Client: The target is ribonuclease VapC from Rhizobiaceae: MLKYLLDTNVVSELRKVGDGKADANVTKWVGAQDSNDLFISAITILEIERGILTIQRRDAAQGSRLRGWMDSRVRPEFAERVLPIDDAIATRCAHLHIPDRRNEADALIAATALVHGLTVVTRNVQDFDDTGVIVVDPWQD

The starting nanobody, numbered sequentially along its chain, is: QLQLVESGGGLVQAGGSMRLSCAASRNINNFMMGWHRQAPGKQRELVAKIYFLIIIYADSVKGRFTISRDNTKNTVYLQMNSLKVEDTAVYYCAAEDKRERETYWGQGTQVTVSS

In silico complex, binder last:
Amino acid sequence: MLKYLLDTNVVSELRKVGDGKADANVTKWVGAQDSNDLFISAITILEIERGILTIQRRDAAQGSRLRGWMDSRVRPEFAERVLPIDDAIATRCAHLHIPDRRNEADALIAATALVHGLTVVTRNVQDFDDTGVIVVDPWQD
Amino acid sequence: QLQLVESGGGLVQAGGSMRLSCAASRNINNFMMGWHRQAPGKQRELVAKIYFLIIIYADSVKGRFTISRDNTKNTVYLQMNSLKVEDTAVYYCAAEDKRERETYWGQGTQVTVSS
Repeated sequence: MLKYLLDTNVVSELRKVGDGKADANVTKWVGAQDSNDLFISAITILEIERGILTIQRRDAAQGSRLRGWMDSRVRPEFAERVLPIDDAIATRCAHLHIPDRRNEADALIAATALVHGLTVVTRNVQDFDDTGVIVVDPWQD
Repeated sequence: QLQLVESGGGLVQAGGSMRLSCAASRNINNFMMGWHRQAPGKQRELVAKIYFLIIIYADSVKGRFTISRDNTKNTVYLQMNSLKVEDTAVYYCAAEDKRERETYWGQGTQVTVSS
């Protein structure tokens, strides 16, 4: 049974489903999965929280809407499926920075996927080139 | 295995509001839950469904209807606002078990919108 690690861009896209603005392929792909097979990294929590806090400084009303979505939908849905960064993941991540440094968040997500045997789901397939991670782009048919 | 009981239907004037409830006999966390409706002489059609982070509405009800779920009460709701005569139908709760590929249906509740 395949299990998936959703990159932050996938979770962010799903926020748009209620408005009818989410990509149809992403919605179809995610809707076909058993939700128990869908995980996120603690790094995705960091990225979403940082994004909300950034927006709140510029647009309090939008920040409040995003906070509501995070607290009422994302956190309850992933309560048991947020994967932490531990020693094994940190060690694997260090290898991904050799010979060349790469984006830290991407490296930690890739390392999380490698340690847990997960397929990464992302729009940005190229960000995971040469990591050894299996990648799915749900924006493509 | 899974029983669904709808409630909250009845008669309402056009422009009014109504809330339907669907109580499930057990945990619904991993089911795709939805509302369908069937008007006389027509085929049953999707109204709204909710699964994971996904919420989908039929075009005819977007902006007027809101689906929600309370997993602690094993209950799904349909809030219907700005009702039109065209919304008159029997409304059915549905639960799709994605692993077993089986759909469970309630008995339906009548919603009648008068002009």

Consultant: All structures and outcomes here are computed predictions, not laboratory measurements.

Client: What does the first step, Y51D+L53R in CDR2, do?

Consultant: It is computed to be strongly unfavorable. Originally, binder Y51 hydrogen-bonds to the backbone of target Q33 and S35, while binder L53 rests against target L14, R73 and E77. The variant cannot be placed reliably. Charges may suit these sites poorly, but neither substitution is isolated.

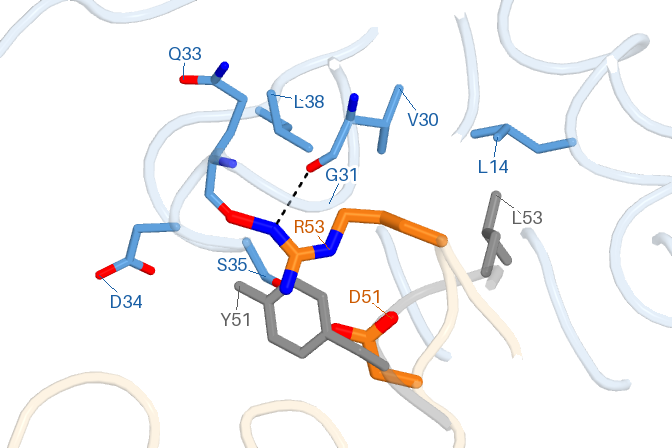
Y51D+L53R is shown near target L14, Q33 and S35, with old side chains gray, new ones orange and target residues blue. These views use one predicted model apiece and draw its polar contacts as dashes; the text goes by what most predictions agree on, which may be fewer bonds.

Client: And N30Y+R99I, in CDR1 and CDR3?

Consultant: That pair is computed to be unfavorable. It removes N30, which hydrogen-bonds to target N36, and R99, which forms salt bridges with target D34 and D37. Losing those polar partners may matter, though the new arrangement is uncertain.

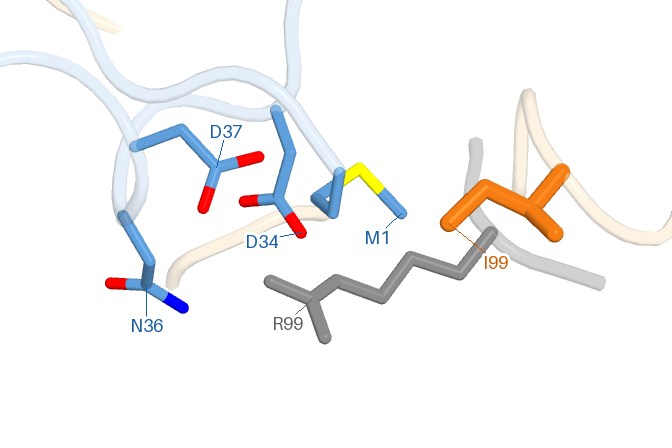
R99I is shown with target D34, N36 and D37.

Client: What about N29V+N30G in CDR1?

Consultant: This is computed to be favorable and becomes the baseline. Binder N29 has no steady contact, whereas V29 grazes target S35, N36 and R81. Position 30 trades its hydrogen bond with target N36 for one from its backbone to S35. Glycine's flexibility may help the loop settle, but the credit belongs to the pair.

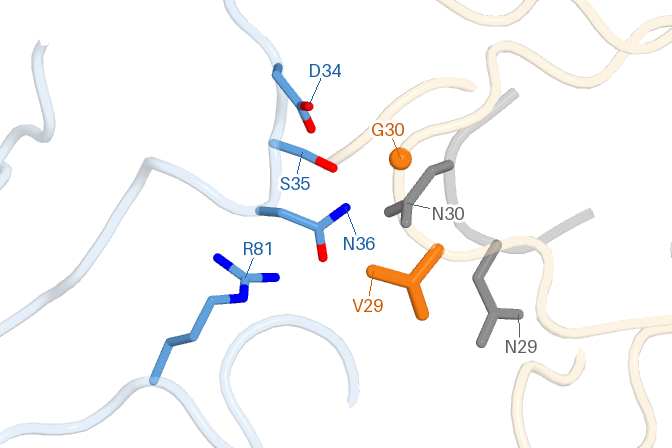
N29V+N30G is shown with target S35, N36 and R81.

Client: How does I54L in CDR2 fare?

Consultant: It is computed to be favorable, so L54 is carried forward. Both side chains lie against T27 and V30 on a target helix, while binder F52 loses contact with target L14. Leucine's shape may fit better, although the contacts do not explain the gain.

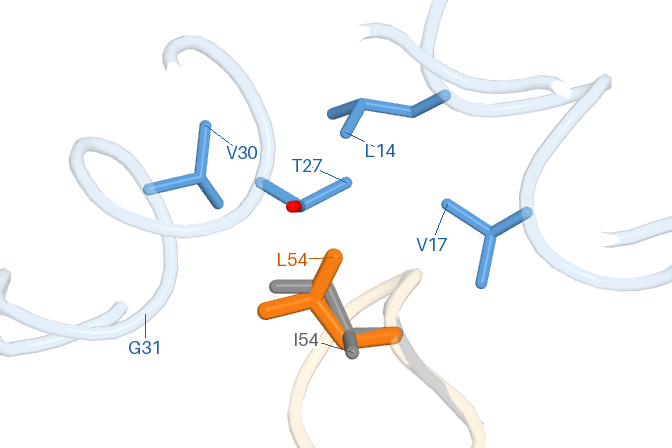
I54L is shown with target T27 and V30.

Client: And L54V at that position?

Consultant: The computed effect is strongly unfavorable. Valine touches target V17 instead of T27 and V30. Nearby, binder F52 regains target L14, and the backbone hydrogen bond to target R73 shifts from binder F52 to L53. Valine is probably too short to fill leucine's place.

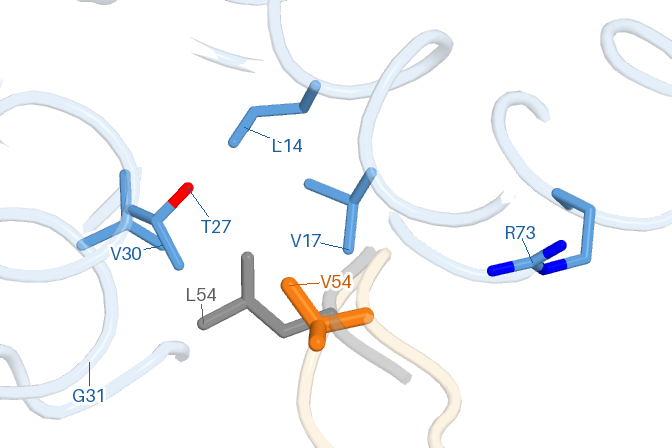
L54V is shown with target V17, T27 and V30.

Client: What happens with I50E in CDR2?

Consultant: It is computed to be unfavorable. Binder I50 only brushes target R73, whereas glutamate forms a salt bridge with it. Binder Y51 and F52 also gain packing against target Q33 and L14, respectively. Perhaps these contacts fail to repay the cost of stripping water from the charge.

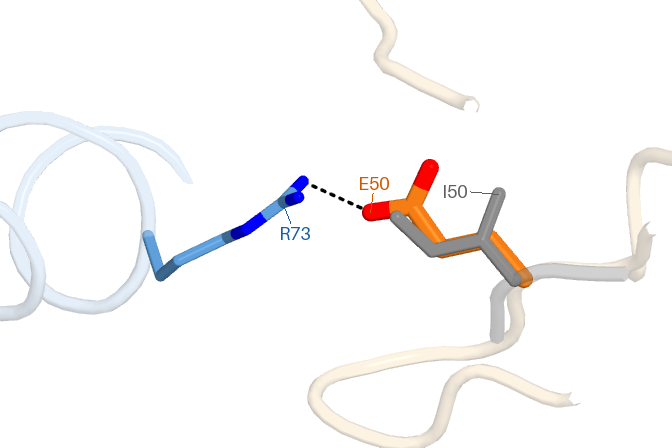
I50E is shown with target R73.

Client: How about L53K+R99F, in CDR2 and CDR3?

Consultant: Together they are computed to be strongly unfavorable. Lysine replaces the leucine beside target L14 and R73, and phenylalanine cannot form arginine's salt bridges with target D34 and D37. No dependable pose emerges, and either substitution could be responsible.

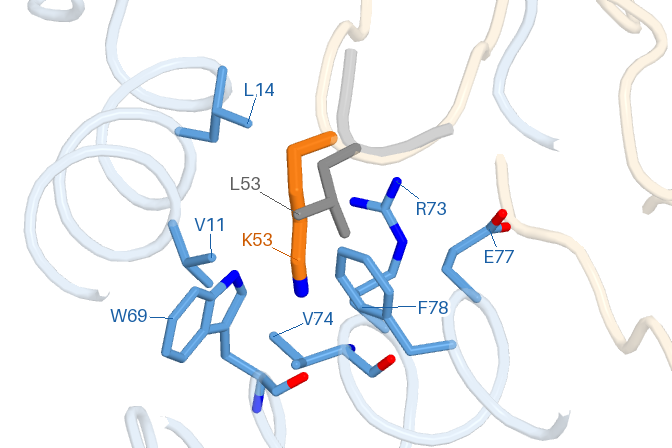
L53K is laid onto the earlier design's pose, near target L14, R73 and E77.

Client: What does F52S+L54I in CDR2 give?

Consultant: This step is computed to be strongly unfavorable. Binder F52 nestles among target L6, V30, S35, L38, E77 and F78, but serine keeps only the backbone hydrogen bond to target R73. Binder I54 still meets target T27 and V30, and binder L53 gains target F78. Lost hydrophobic packing probably adds to the cost of undoing I54L.

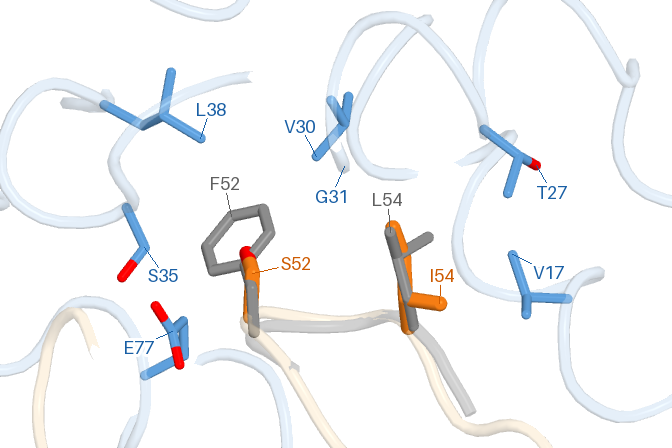
F52S+L54I is shown with target T27, V30, S35 and L38.

Client: And L53Y?

Consultant: It is computed to be highly unfavorable. Leucine's contacts with target L14, R73 and E77 give way to an uncertain placement. Tyrosine may be too bulky here.

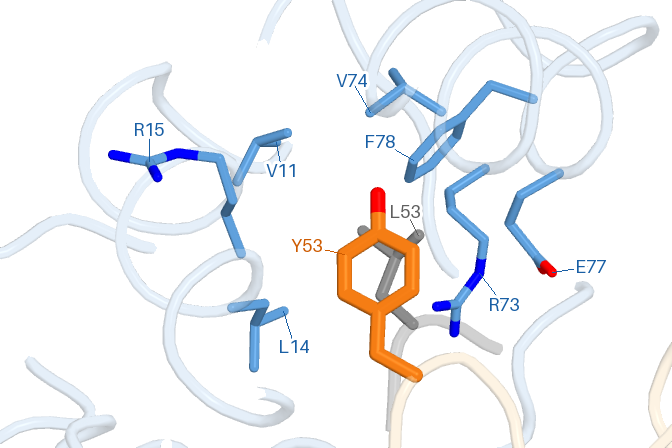
L53Y is shown with target L14, R73 and E77.

Client: What about F52V?

Consultant: The computed effect is roughly neutral, and the baseline keeps F52. Valine retains target V30, S35 and L38 but gives up L6, E77, F78 and the hydrogen bond to R73. This suggests that a smaller hydrophobic side chain suffices.

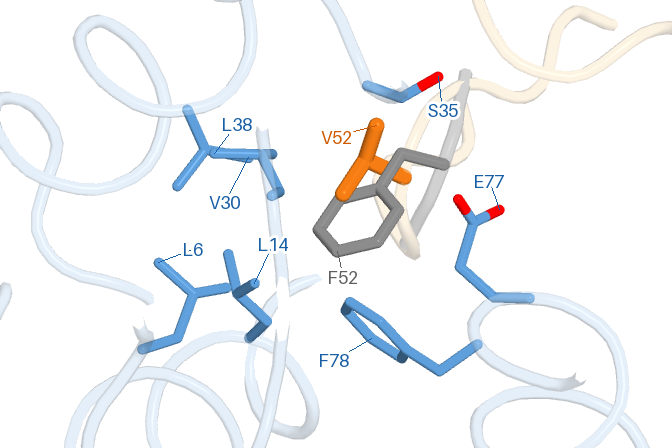
F52V is shown with target V30, S35, L38 and F78.

Client: How does Y51N+L54I compare?

Consultant: The pair is computed to be strongly unfavorable. Baseline Y51 lies against target G31 and S35 and hydrogen-bonds to the target backbone, while binder L54 covers target T27 and V30. The variant has no trustworthy pose. Since isoleucine already trails leucine at 54, asparagine's share is unclear.

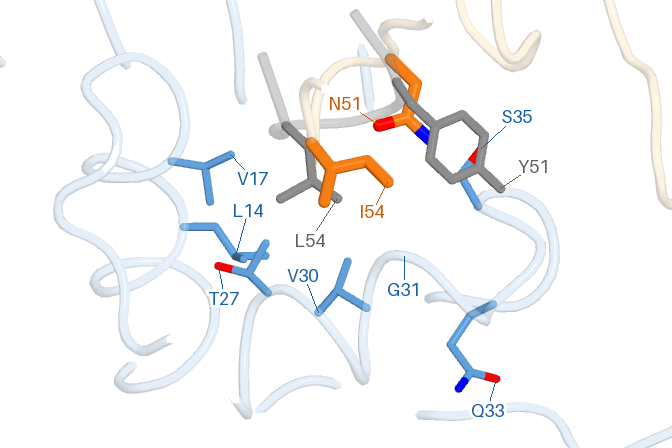
Y51N+L54I is shown with target T27, V30, Q33 and S35.

Client: And L53T?

Consultant: Threonine is computed to be strongly unfavorable. Its contacts cannot be assigned with confidence, but a shorter, more polar side chain probably cannot reproduce leucine's packing against target L14, R73 and E77.

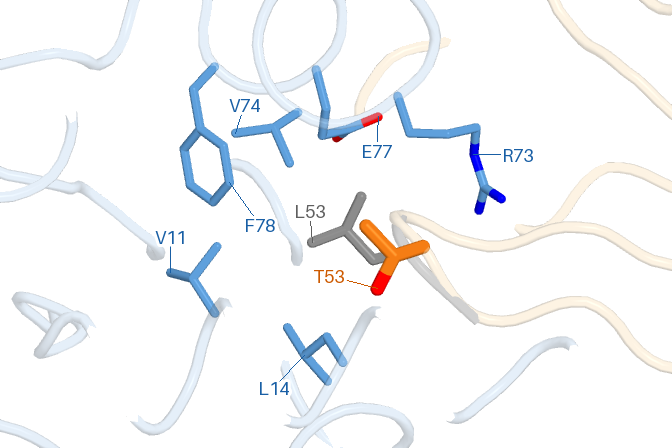
L53T is shown with target L14, R73 and E77.

Client: What does E100T in CDR3 do?

Consultant: It is computed to be favorable and joins the baseline. Neither glutamate nor threonine touches the target consistently, so the contacts offer no explanation. Removing a negative charge might act indirectly.

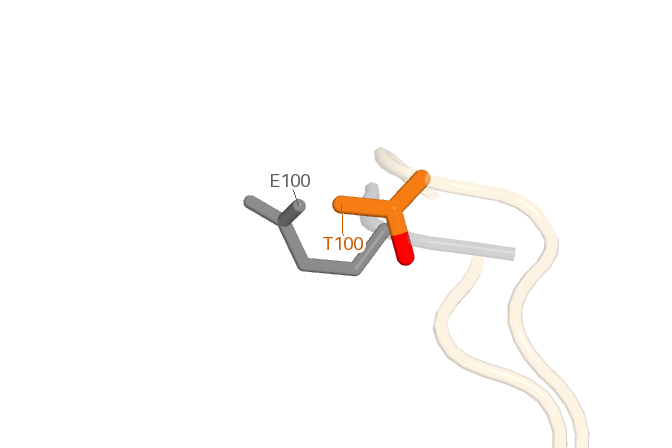
E100T is shown with no target residue close enough to draw.

Client: How about I50D?

Consultant: That substitution is computed to be strongly unfavorable. Aspartate turns a light touch on target R73 into a salt bridge, but binder framework R69 loses its own with target E77. Binder F52 and L54 gain target L14 and V17, respectively. Both acids do worse than isoleucine, suggesting that position 50 tolerates negative charge poorly.

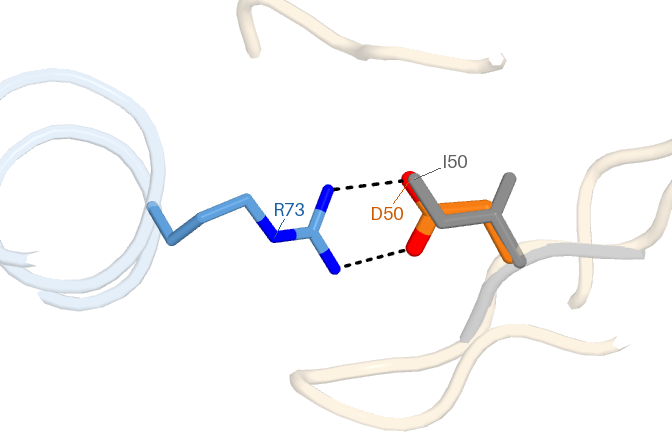
I50D is shown with target R73.

Client: And F52V+I56D in CDR2?

Consultant: The combination is computed to be favorable, and both enter the baseline. Binder V52 again keeps target V30, S35 and L38, while position 56 has no steady contact before or after. Binder V29 settles against target S35 and R81, and framework I67 gains a backbone hydrogen bond to target R73. F52V alone is neutral on an earlier baseline, which points to an indirect effect of I56D or of the pairing.

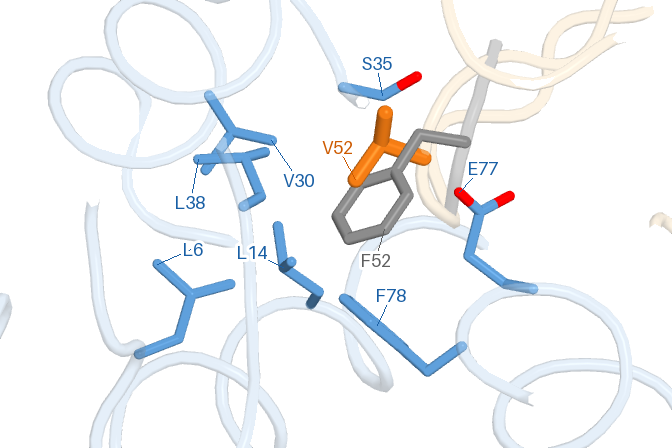
F52V is shown with target V30, S35 and L38.

Client: What does L53Y do on this baseline?

Consultant: It is again computed to be strongly unfavorable. Tyrosine keeps target L14, R73 and V74 but exchanges E77 for F78. Binder V52 loses target L38, and binder I55 and I67 both lose target R73. The larger ring seems to displace its neighbors.

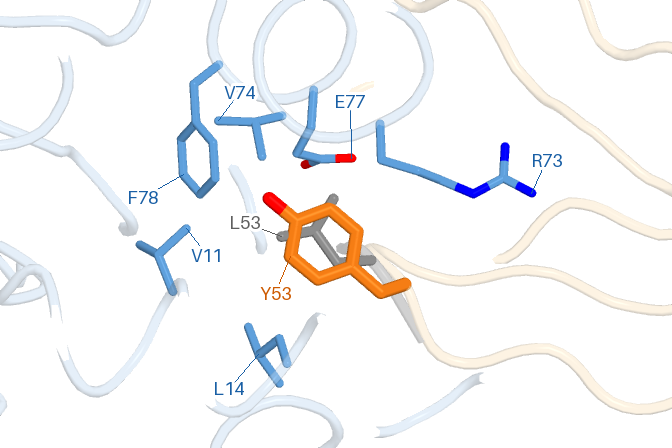
L53Y is shown with target L14, R73, V74 and F78.

Client: And Y51N by itself?

Consultant: Alone, it is computed to be strongly unfavorable. Tyrosine's packing against target G31 and S35 and its hydrogen bonds to the Q33 and S35 backbone give way to an unreliable pose. Asparagine can hydrogen-bond too, but probably lacks the reach and flat surface.

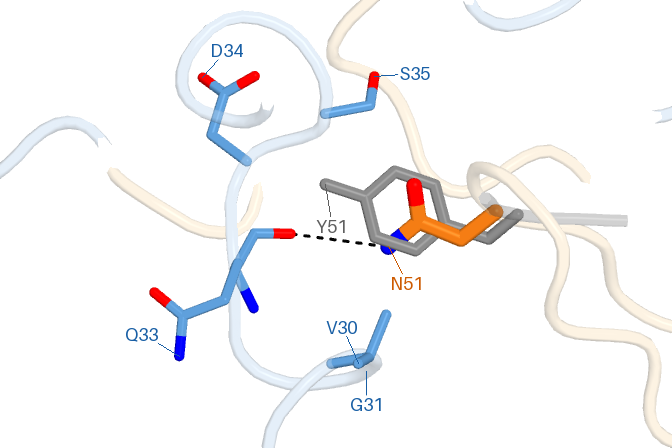
Y51N is shown with target G31, Q33 and S35.

Client: Which design comes out best overall?

Consultant: The one carrying N29V+N30G+F52V+L54 from I54L, along with I56D+E100T. It is computed to be far more favorable than the start, with a confidently predicted interface.

Its sequence is: QLQLVESGGGLVQAGGSMRLSCAASRNIVGFMMGWHRQAPGKQRELVAKIYVLLIDYADSVKGRFTISRDNTKNTVYLQMNSLKVEDTAVYYCAAEDKRTRETYWGQGTQVTVSS

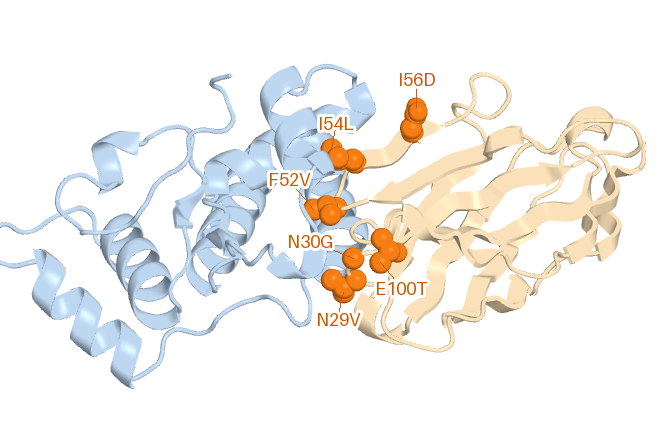
The whole complex is shown with the target pale blue, the binder pale orange and side chains that differ from the start as orange spheres.

Client: What does this target want from a binder?

Consultant: The predictions favor a largely hydrophobic CDR2 against the target's helices. Binder Y51 supplies a ring and hydrogen bonds to the target backbone. Position 52 accepts valine or phenylalanine against target V30 and L38. Leucine does best among the residues tried at 53, beside target L14 and R73, and at 54, against target T27 and V30.

Around that core, they favor binder V29 with G30 near target S35 and N36. Binder R99 and R69 form salt bridges with target D34 and E77, respectively, while binder I67, N71 and K98 add hydrogen bonds. The favored design also carries D56 and T100, without steady target contact.

They argue against acids at 50, even with a salt bridge on offer, and against asparagine at 51, tyrosine or threonine at 53, and a shorter side chain at 54.